Shaping a nanobody against a bacterial cupin

The starting design was a 116-residue nanobody set against strands and loops of a cupin domain-containing protein from Gammaproteobacteria. All structures and binding effects here were predicted by computation, and none was measured.

Target sequence: MALVLNVQNAIIPEHKHEHETATSILKGSLKLTVNNRIVYLHAGDSFIIPSWAVHHAIALEPSEVIDVYTPVREDYVARQNGVIKTYL

Starting nanobody: QVQLQESGGGLVQAGGSLRLSCAASGNTSSIVSMGWYRQAPGKEREFVAGIYDGRTYYADSVKGRFTISRDNAKNTVYLQMNSLKPEDTAVYYCAAIGRYDPGPYWGQGTQVTVSS

Folding the sequences together gives this model.
């Protein structure tokens, strides 16, 4: 599933889940922390967050991001629009 | 580590102005972004304005009324708030994002109250 997140200095709180996540930055910049390693991502960058890796993210500027999960996020499949609330 | 101290809040009538300051201390050379958030009673903390890589960003609700600036020599960020409205009433928090820390750092907040 492809998600588009619009973030502006948004903070995605620290969490973990079974889903491996492929994060792709369409616009802007993201400071991603995965297992205590900091990765800076800009437009055109992608990163794979391993299954069960503790992570959080901070948008450094207004950003648009696509996330793809494996296995499928069944809670997102149940939602007709597929829109994820961005954190500020 | 980084410590943030806000100042400049207070009570002001609608249409008035206030200037908030946030002084950063500690390992300030590692700060890559600074900004302001606010939280009104019963609402979630929301983004107001930020500075990253020499560029400034604003929430739609404050564009044209608020201006963020930074004095690198003093490690201080300012928020000039003009044409204030009652809906701007909130606790305003300074935030800083460090290069090497998971972040962010938060100040303790300063109250801004705009009376009609």
């Amino acid at each position: 599933m492809a998600l588009v997140l619009n973030v502006q200095n948004a903070i995605i709180p620290e969490h973990k889940h079974e889903h491996e996540t492929a994060t792709s930055i369409l616009k802007g910049s993201l400071k991603l922390t995965v297992n205590n390693r900091i990765v800076y991502l800009h437009a055109g960058d992608s990163f794979i967050i391993p299954s069960w890796a503790v992570h959080h993210a901070i948008a450094l500027e207004p950003s648009e991001v696509i996330d793809v999960y494996t296995p499928v996020r069944e809670d997102y499949v149940a939602r007709q629009n597929g829109v994820i609330k961005t954190y500020l | 580590q980084v410590q943030l101290q806000e100042s400049g809040g207070g009570l002001v009538q609608a249409g008035g102005s206030l200037r908030l300051s946030c002084a950063a201390s500690g390992n300030t050379s590692s700060i890559v972004s600074m900004g302001w958030y606010r939280q009104a009673p019963g609402k979630e903390r929301e983004f107001v304005a930020g500075i990253y890589d020499g560029r400034t960003y604003y929430a739609d609700s404050v564009k044209g009324r608020f201006t963020i600036s930074r004095d690198n020599a003093k490690n201080t960020v300012y928020l000039q708030m003009n044409s204030l409205k009652p809906e701007d009433t909130a606790v305003y928090y300074c935030a800083a994002i460090g290069r090497y820390d998971p972040g962010p750092y938060w100040g303790q907040g300063t109250q801004v109250t705009v009376s009609s």

Residues are numbered sequentially along each chain, without an antibody numbering scheme. The binder's CDR3 loop lay against the target's strands, with backbone hydrogen bonds from Gly98 and Asp101 to target Lys31 and from Arg99 to target Tyr40. CDR2 covered the target loop running from Leu60 to Pro62, while framework residues Tyr37 and Phe47 met the region around target Asn9. Each variant carried one or more swaps in the binder and was compared with the baseline, the best design up to that point.

The first variant was G103W, at a CDR3 glycine that only grazed target Lys31, His56 and Ile58. The result was a predicted loss. No reliable pose emerged, so the cause was uncertain; this version of the interface may have been unable to accommodate a large ring there.

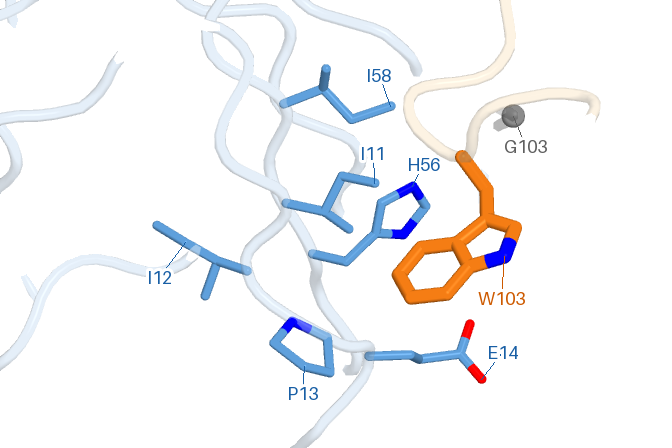
G103W overlaid on the earlier pose near target Ile11, Glu14, His56 and Ile58, with the old residue gray, the new one orange and target residues blue. Throughout, dashed lines are the polar contacts of just the one model drawn; some don't hold up in repeat predictions, and the text doesn't count them.

G103T/P104W changed the same glycine and the neighboring proline, which rested on target Ile11. By the model, this variant was less likely to bind, and it had no dependable placement. Glycine permits unusual backbone angles and proline restricts them, so replacing both could have reshaped the loop.

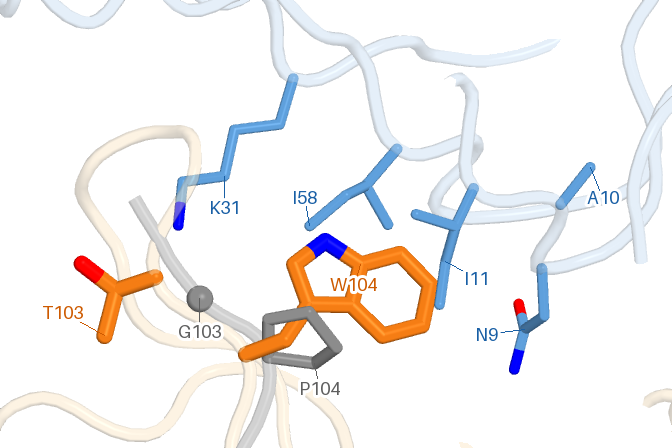
G103T/P104W laid onto the earlier pose, with target Asn9, Ile11, Lys31 and Ile58.

In Y57N/I97V, the binder gave up a CDR2 tyrosine that hydrogen-bonded to target Glu61 and lay against Pro62, and a CDR3 isoleucine that contacted target Ile58 and Leu60. The pair was expected to hurt. The model could not place it with confidence. Both swaps shortened side chains and may have thinned the packing, but their effects could not be separated.

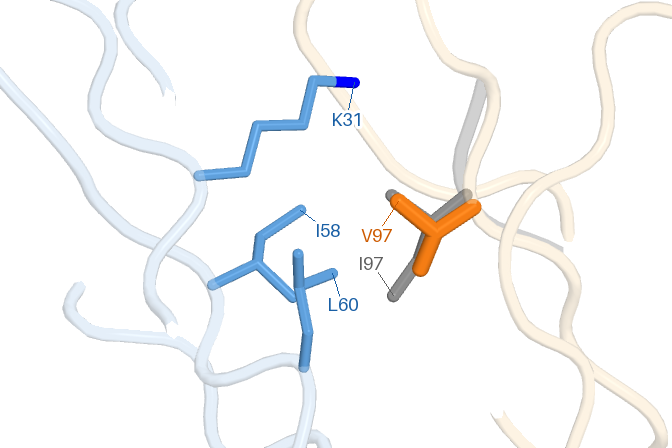
I97V beside target Lys31, Ile58 and Leu60.

Y52L/Y100D replaced Tyr52, which sat against target Ser29, Leu60 and Glu61, and Tyr100, which brushed target Ile38. A predicted loss followed, with no settled pose. Leucine may have covered its patch less well than a flat ring, or aspartate may have been a poor neighbor for a nonpolar residue.

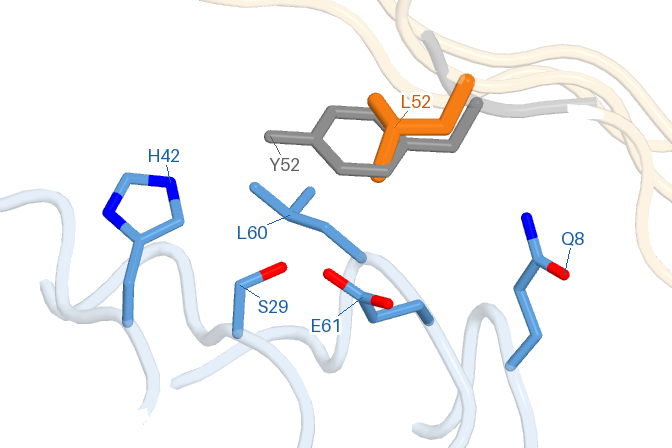
Y52L among target Ser29, His42, Leu60 and Glu61.

S33F enlarged a CDR1 serine that made only glancing contact with target Asn9 and Leu60. The model rated this variant less likely to bind. Its position on the target was uncertain, leaving no contacts to explain the result.

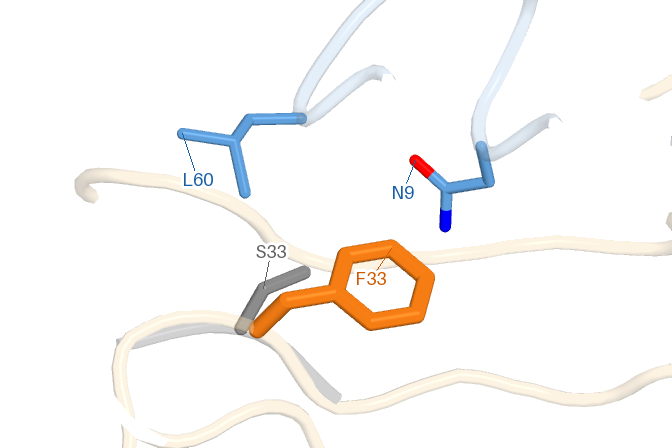
S33F superimposed on the earlier pose, near target Asn9 and Leu60.

Y57I/D101W/P102D altered the tyrosine bonded to target Glu61, the aspartate whose backbone bonded to target Lys31, and a proline lying lightly against target Lys31, His56 and Ile58. Together these swaps were expected to hurt. No trustworthy pose was found, and a disturbance of either CDR2 or CDR3 could have been responsible.

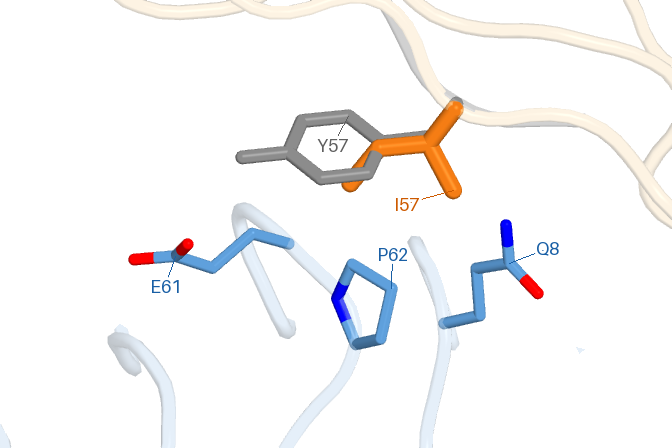
Y57I laid onto the earlier pose, with target Gln8, Glu61 and Pro62.

S33V/Y52S paired a swap at the serine near target Asn9 and Leu60 with removal of the ring over target Ser29, Leu60 and Glu61. This was a predicted loss, again without a clear pose. Serine could supply little of tyrosine's surface, a plausible cause, although the valine might also have contributed.

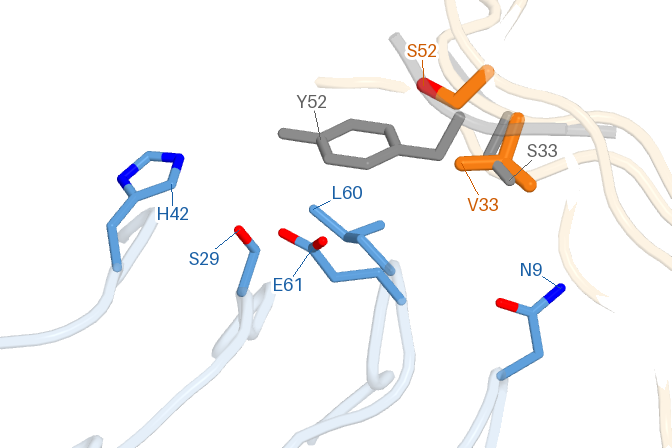
S33V/Y52S overlaid on the earlier pose, around target Asn9, Ser29, Leu60 and Glu61.

V32I added one carbon to a CDR1 valine that just reached target Tyr40 and Leu60. It gave a predicted gain and became the baseline. Ile32 now packed against both residues, suggesting that the extra carbon filled a small nonpolar gap. Elsewhere, binder Tyr37 shifted its packing from target Asn9 to Ile11, and binder Pro104 gained contact with target Ile58.

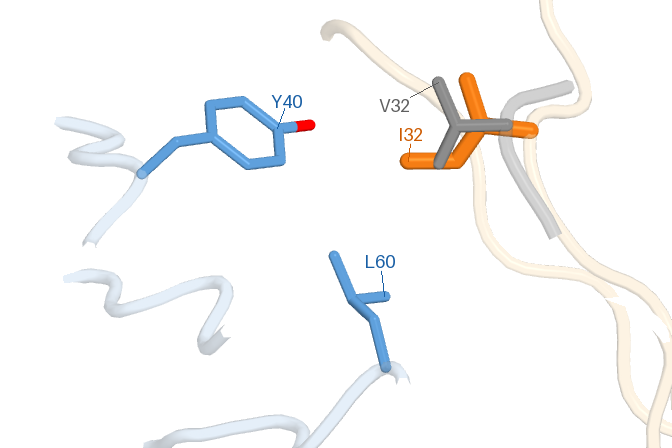
V32I next to target Tyr40 and Leu60.

P104F replaced the proline that now rested on target Ile11 and Ile58. The predicted loss was large, and the model found no convincing pose. Phenylalanine is chemically suited to such nonpolar partners, so the likelier problem was its bulk or the loss of proline's hold on the backbone.

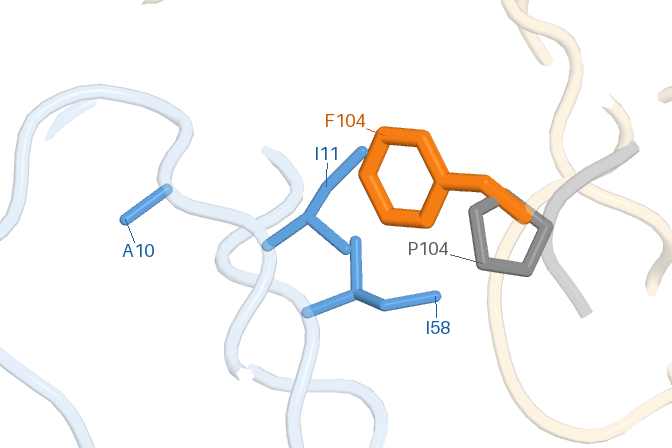
P104F laid onto the earlier pose, near target Ala10, Ile11 and Ile58.

D101L changed the aspartate that reached target Lys31 through a backbone hydrogen bond. By the model, the variant was far less likely to bind, and it could not be placed reliably. Leucine has the same backbone groups, so the side chain apparently mattered too, perhaps by shaping the loop or offering a negative charge near the lysine.

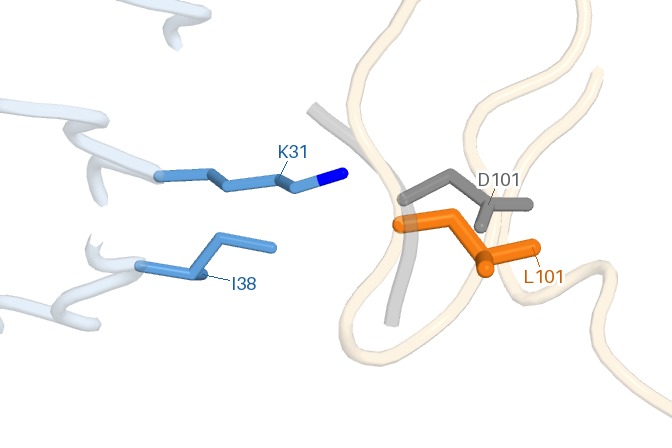
D101L superimposed on the earlier pose, with target Lys31 and Ile38.

S33F/D53K changed two binder residues that had no consistent contact with the target in this baseline. The combination was expected to help, and both swaps were carried forward. Phe33 only skimmed target Asn9 and Leu60, and Lys53 just reached target His42, contacts too light to explain the gain. S33F alone had been a predicted loss in the starting design, so its effect may have depended on Ile32 or Lys53, or the lysine may have supplied the benefit.

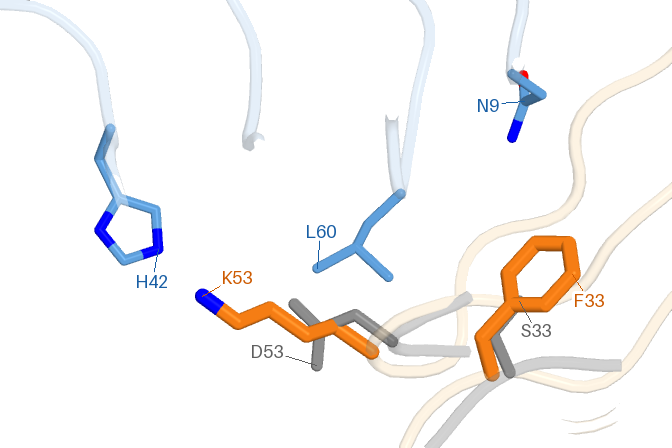
S33F/D53K near target Asn9, His42 and Leu60.

Y52F/Y57N/G103W involved the tyrosine on target Leu60 and Glu61, the tyrosine bonded to target Glu61 and lying on Pro62, and the glycine grazing target His56. The model judged it more likely to bind, making it the new baseline. Phe52 covered target Ser29, Leu60 and Glu61, and Trp103 lay against target Glu14 and His56. Asn57 kept only the contact with target Pro62, but binder Arg55 formed a salt bridge to target Glu61.

The added ring surface and charge pair may have outweighed what was lost, which included the packing of binder Ile97 on target Ile58 and binder Pro104 on target Ile11, and a backbone bond from binder Pro102 to target Lys31. No single swap could be credited. Y57N and G103W had both appeared in earlier predicted losses, so their surroundings probably mattered.

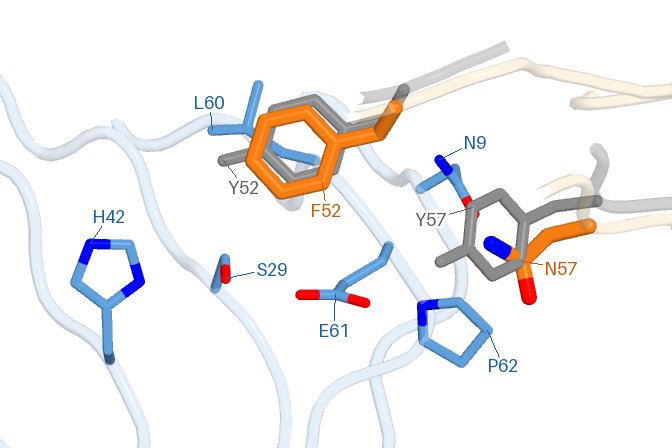
Y52F/Y57N with target Ser29, Leu60, Glu61 and Pro62.

I97D/D101S/W103G replaced the isoleucine against target Lys31 and Leu60, the aspartate with its backbone bond to target Lys31, and the tryptophan on target Glu14 and His56. It produced a large predicted loss. Asp97 formed a salt bridge with target Lys31 and touched Ile58, and Ser101 kept the backbone bond, but Gly103 made only faint contacts. Binder Phe33 gained packing on target Ile58 and Leu60, while binder Pro102 left target Ile38. The salt bridge probably could not repay the loss of the tryptophan's surface and the cost of putting a charge in a nonpolar patch.

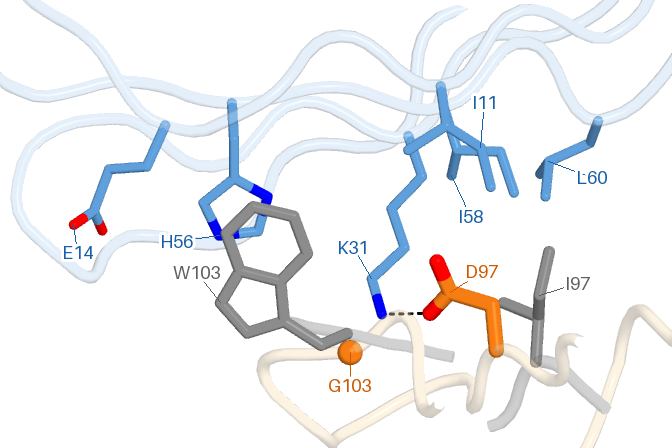
I97D/W103G among target Glu14, Lys31, His56, Ile58 and Leu60.

I32Y put an aromatic ring in place of the isoleucine packed against target Tyr40 and Leu60. The swap was expected to hurt considerably. Tyr32 kept both contacts and even added a hydrogen bond to target Tyr40, so the contacts did not account for the result. One reading was that this space fitted isoleucine, with valine too small and tyrosine too bulky.

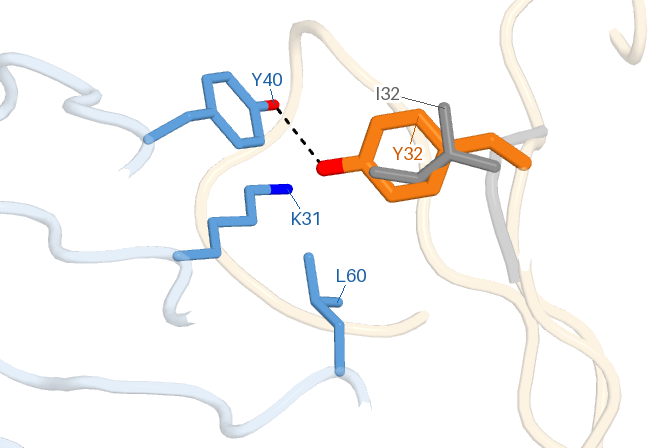
I32Y beside target Lys31, Tyr40 and Leu60.

F52Y/G98R restored a hydroxyl to the ring over target Ser29, Leu60 and Glu61 and added a long side chain to the glycine bonded to target Lys31. The outcome was a predicted loss. Both positions kept their contacts, but binder Ile32 lost target Leu60, binder Pro102 lost target Ile38, and the backbone bond from binder Tyr58 to target Gln8 disappeared. Arginine's size, or its positive charge near the lysine, may have nudged the binder, though the hydroxyl could not be excluded.

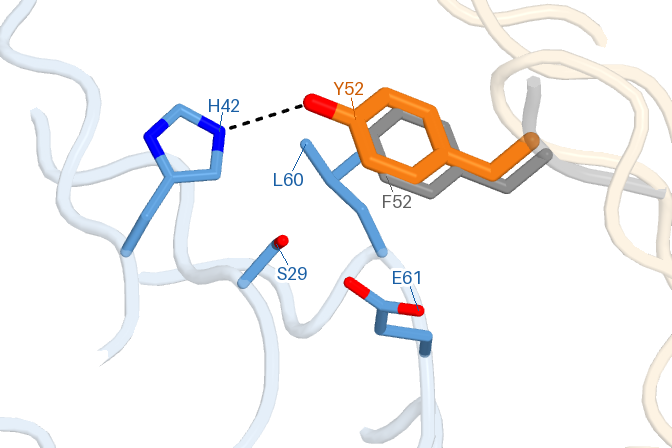
F52Y with target Ser29, His42, Leu60 and Glu61.

Y58F/P104L changed the tyrosine whose backbone bonded to target Gln8 and the proline on target Ile58. This variant was much less likely to bind, by the model. Phe58 retained the bond and Leu104 reached both target Ile11 and Ile58, but binder Pro102 again lost target Ile38. As with P104F, removing the proline may have loosened CDR3, although Y58F was not tested alone.

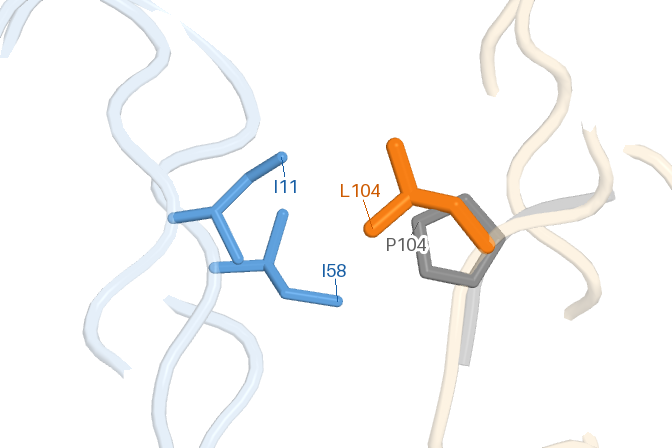
P104L near target Ile11 and Ile58.

N57Y/I97D/D101S replaced the asparagine on target Pro62, the isoleucine on target Lys31 and Leu60, and the aspartate bonded through its backbone to target Lys31. A large predicted loss resulted, with no reliable pose. I97D and D101S had now appeared in two heavy losses, here with Trp103 intact, which cast suspicion on that pair without isolating either.

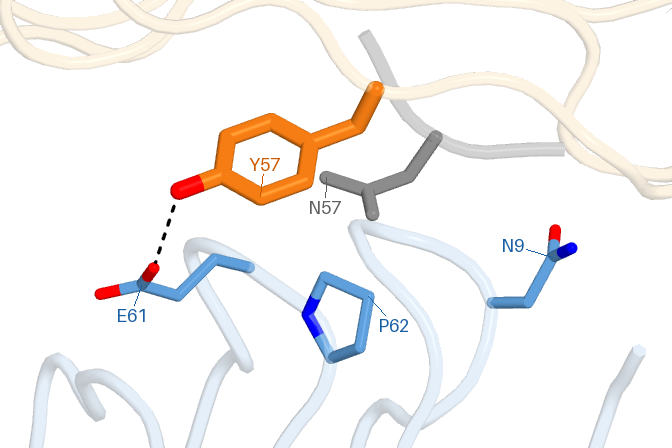
N57Y with target Asn9, Glu61 and Pro62.

The best design overall carried V32I/S33F/Y52F/D53K/Y57N/G103W. It represented a large predicted gain over the start, with moderate confidence in the modelled interface.

Final nanobody: QVQLQESGGGLVQAGGSLRLSCAASGNTSSIIFMGWYRQAPGKEREFVAGIFKGRTNYADSVKGRFTISRDNAKNTVYLQMNSLKPEDTAVYYCAAIGRYDPWPYWGQGTQVTVSS

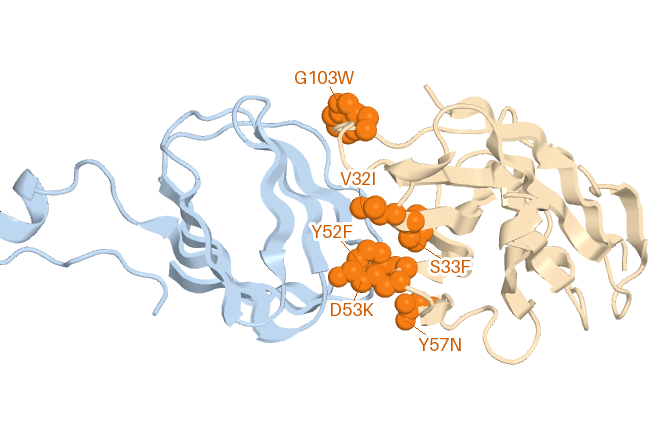
The final complex, with the target pale blue, the binder pale orange and side chains that differ from the start as orange spheres.

The predictions favored a binder that covered target Leu60 and its neighbors with well-fitted nonpolar side chains: isoleucine at binder positions 32 and 97 and an aromatic ring at 52. They favored a CDR3 that kept its backbone bonds to target Lys31, Tyr40 and His56, with Gly98, Asp101, Pro102 and Pro104 left in place, the clearest evidence being for Asp101 and Pro104. Tryptophan at binder position 103, against target Glu14 and His56, and a small polar residue at 57, with binder Arg55 pairing with target Glu61, were favored only within the later design. Binder Tyr37, Phe47, Tyr58 and Trp106 completed the interface around target Gln8, Asn9 and Ile11.

The predictions argued against tyrosine at binder position 32, leucine at 101 and larger side chains at 104, and less directly against shrinking the ring at 52 or placing a charge at 97 or 98. On this target, an extra hydrogen bond or salt bridge was not enough for a predicted gain; close nonpolar fit and a preserved CDR3 shape appeared to matter more.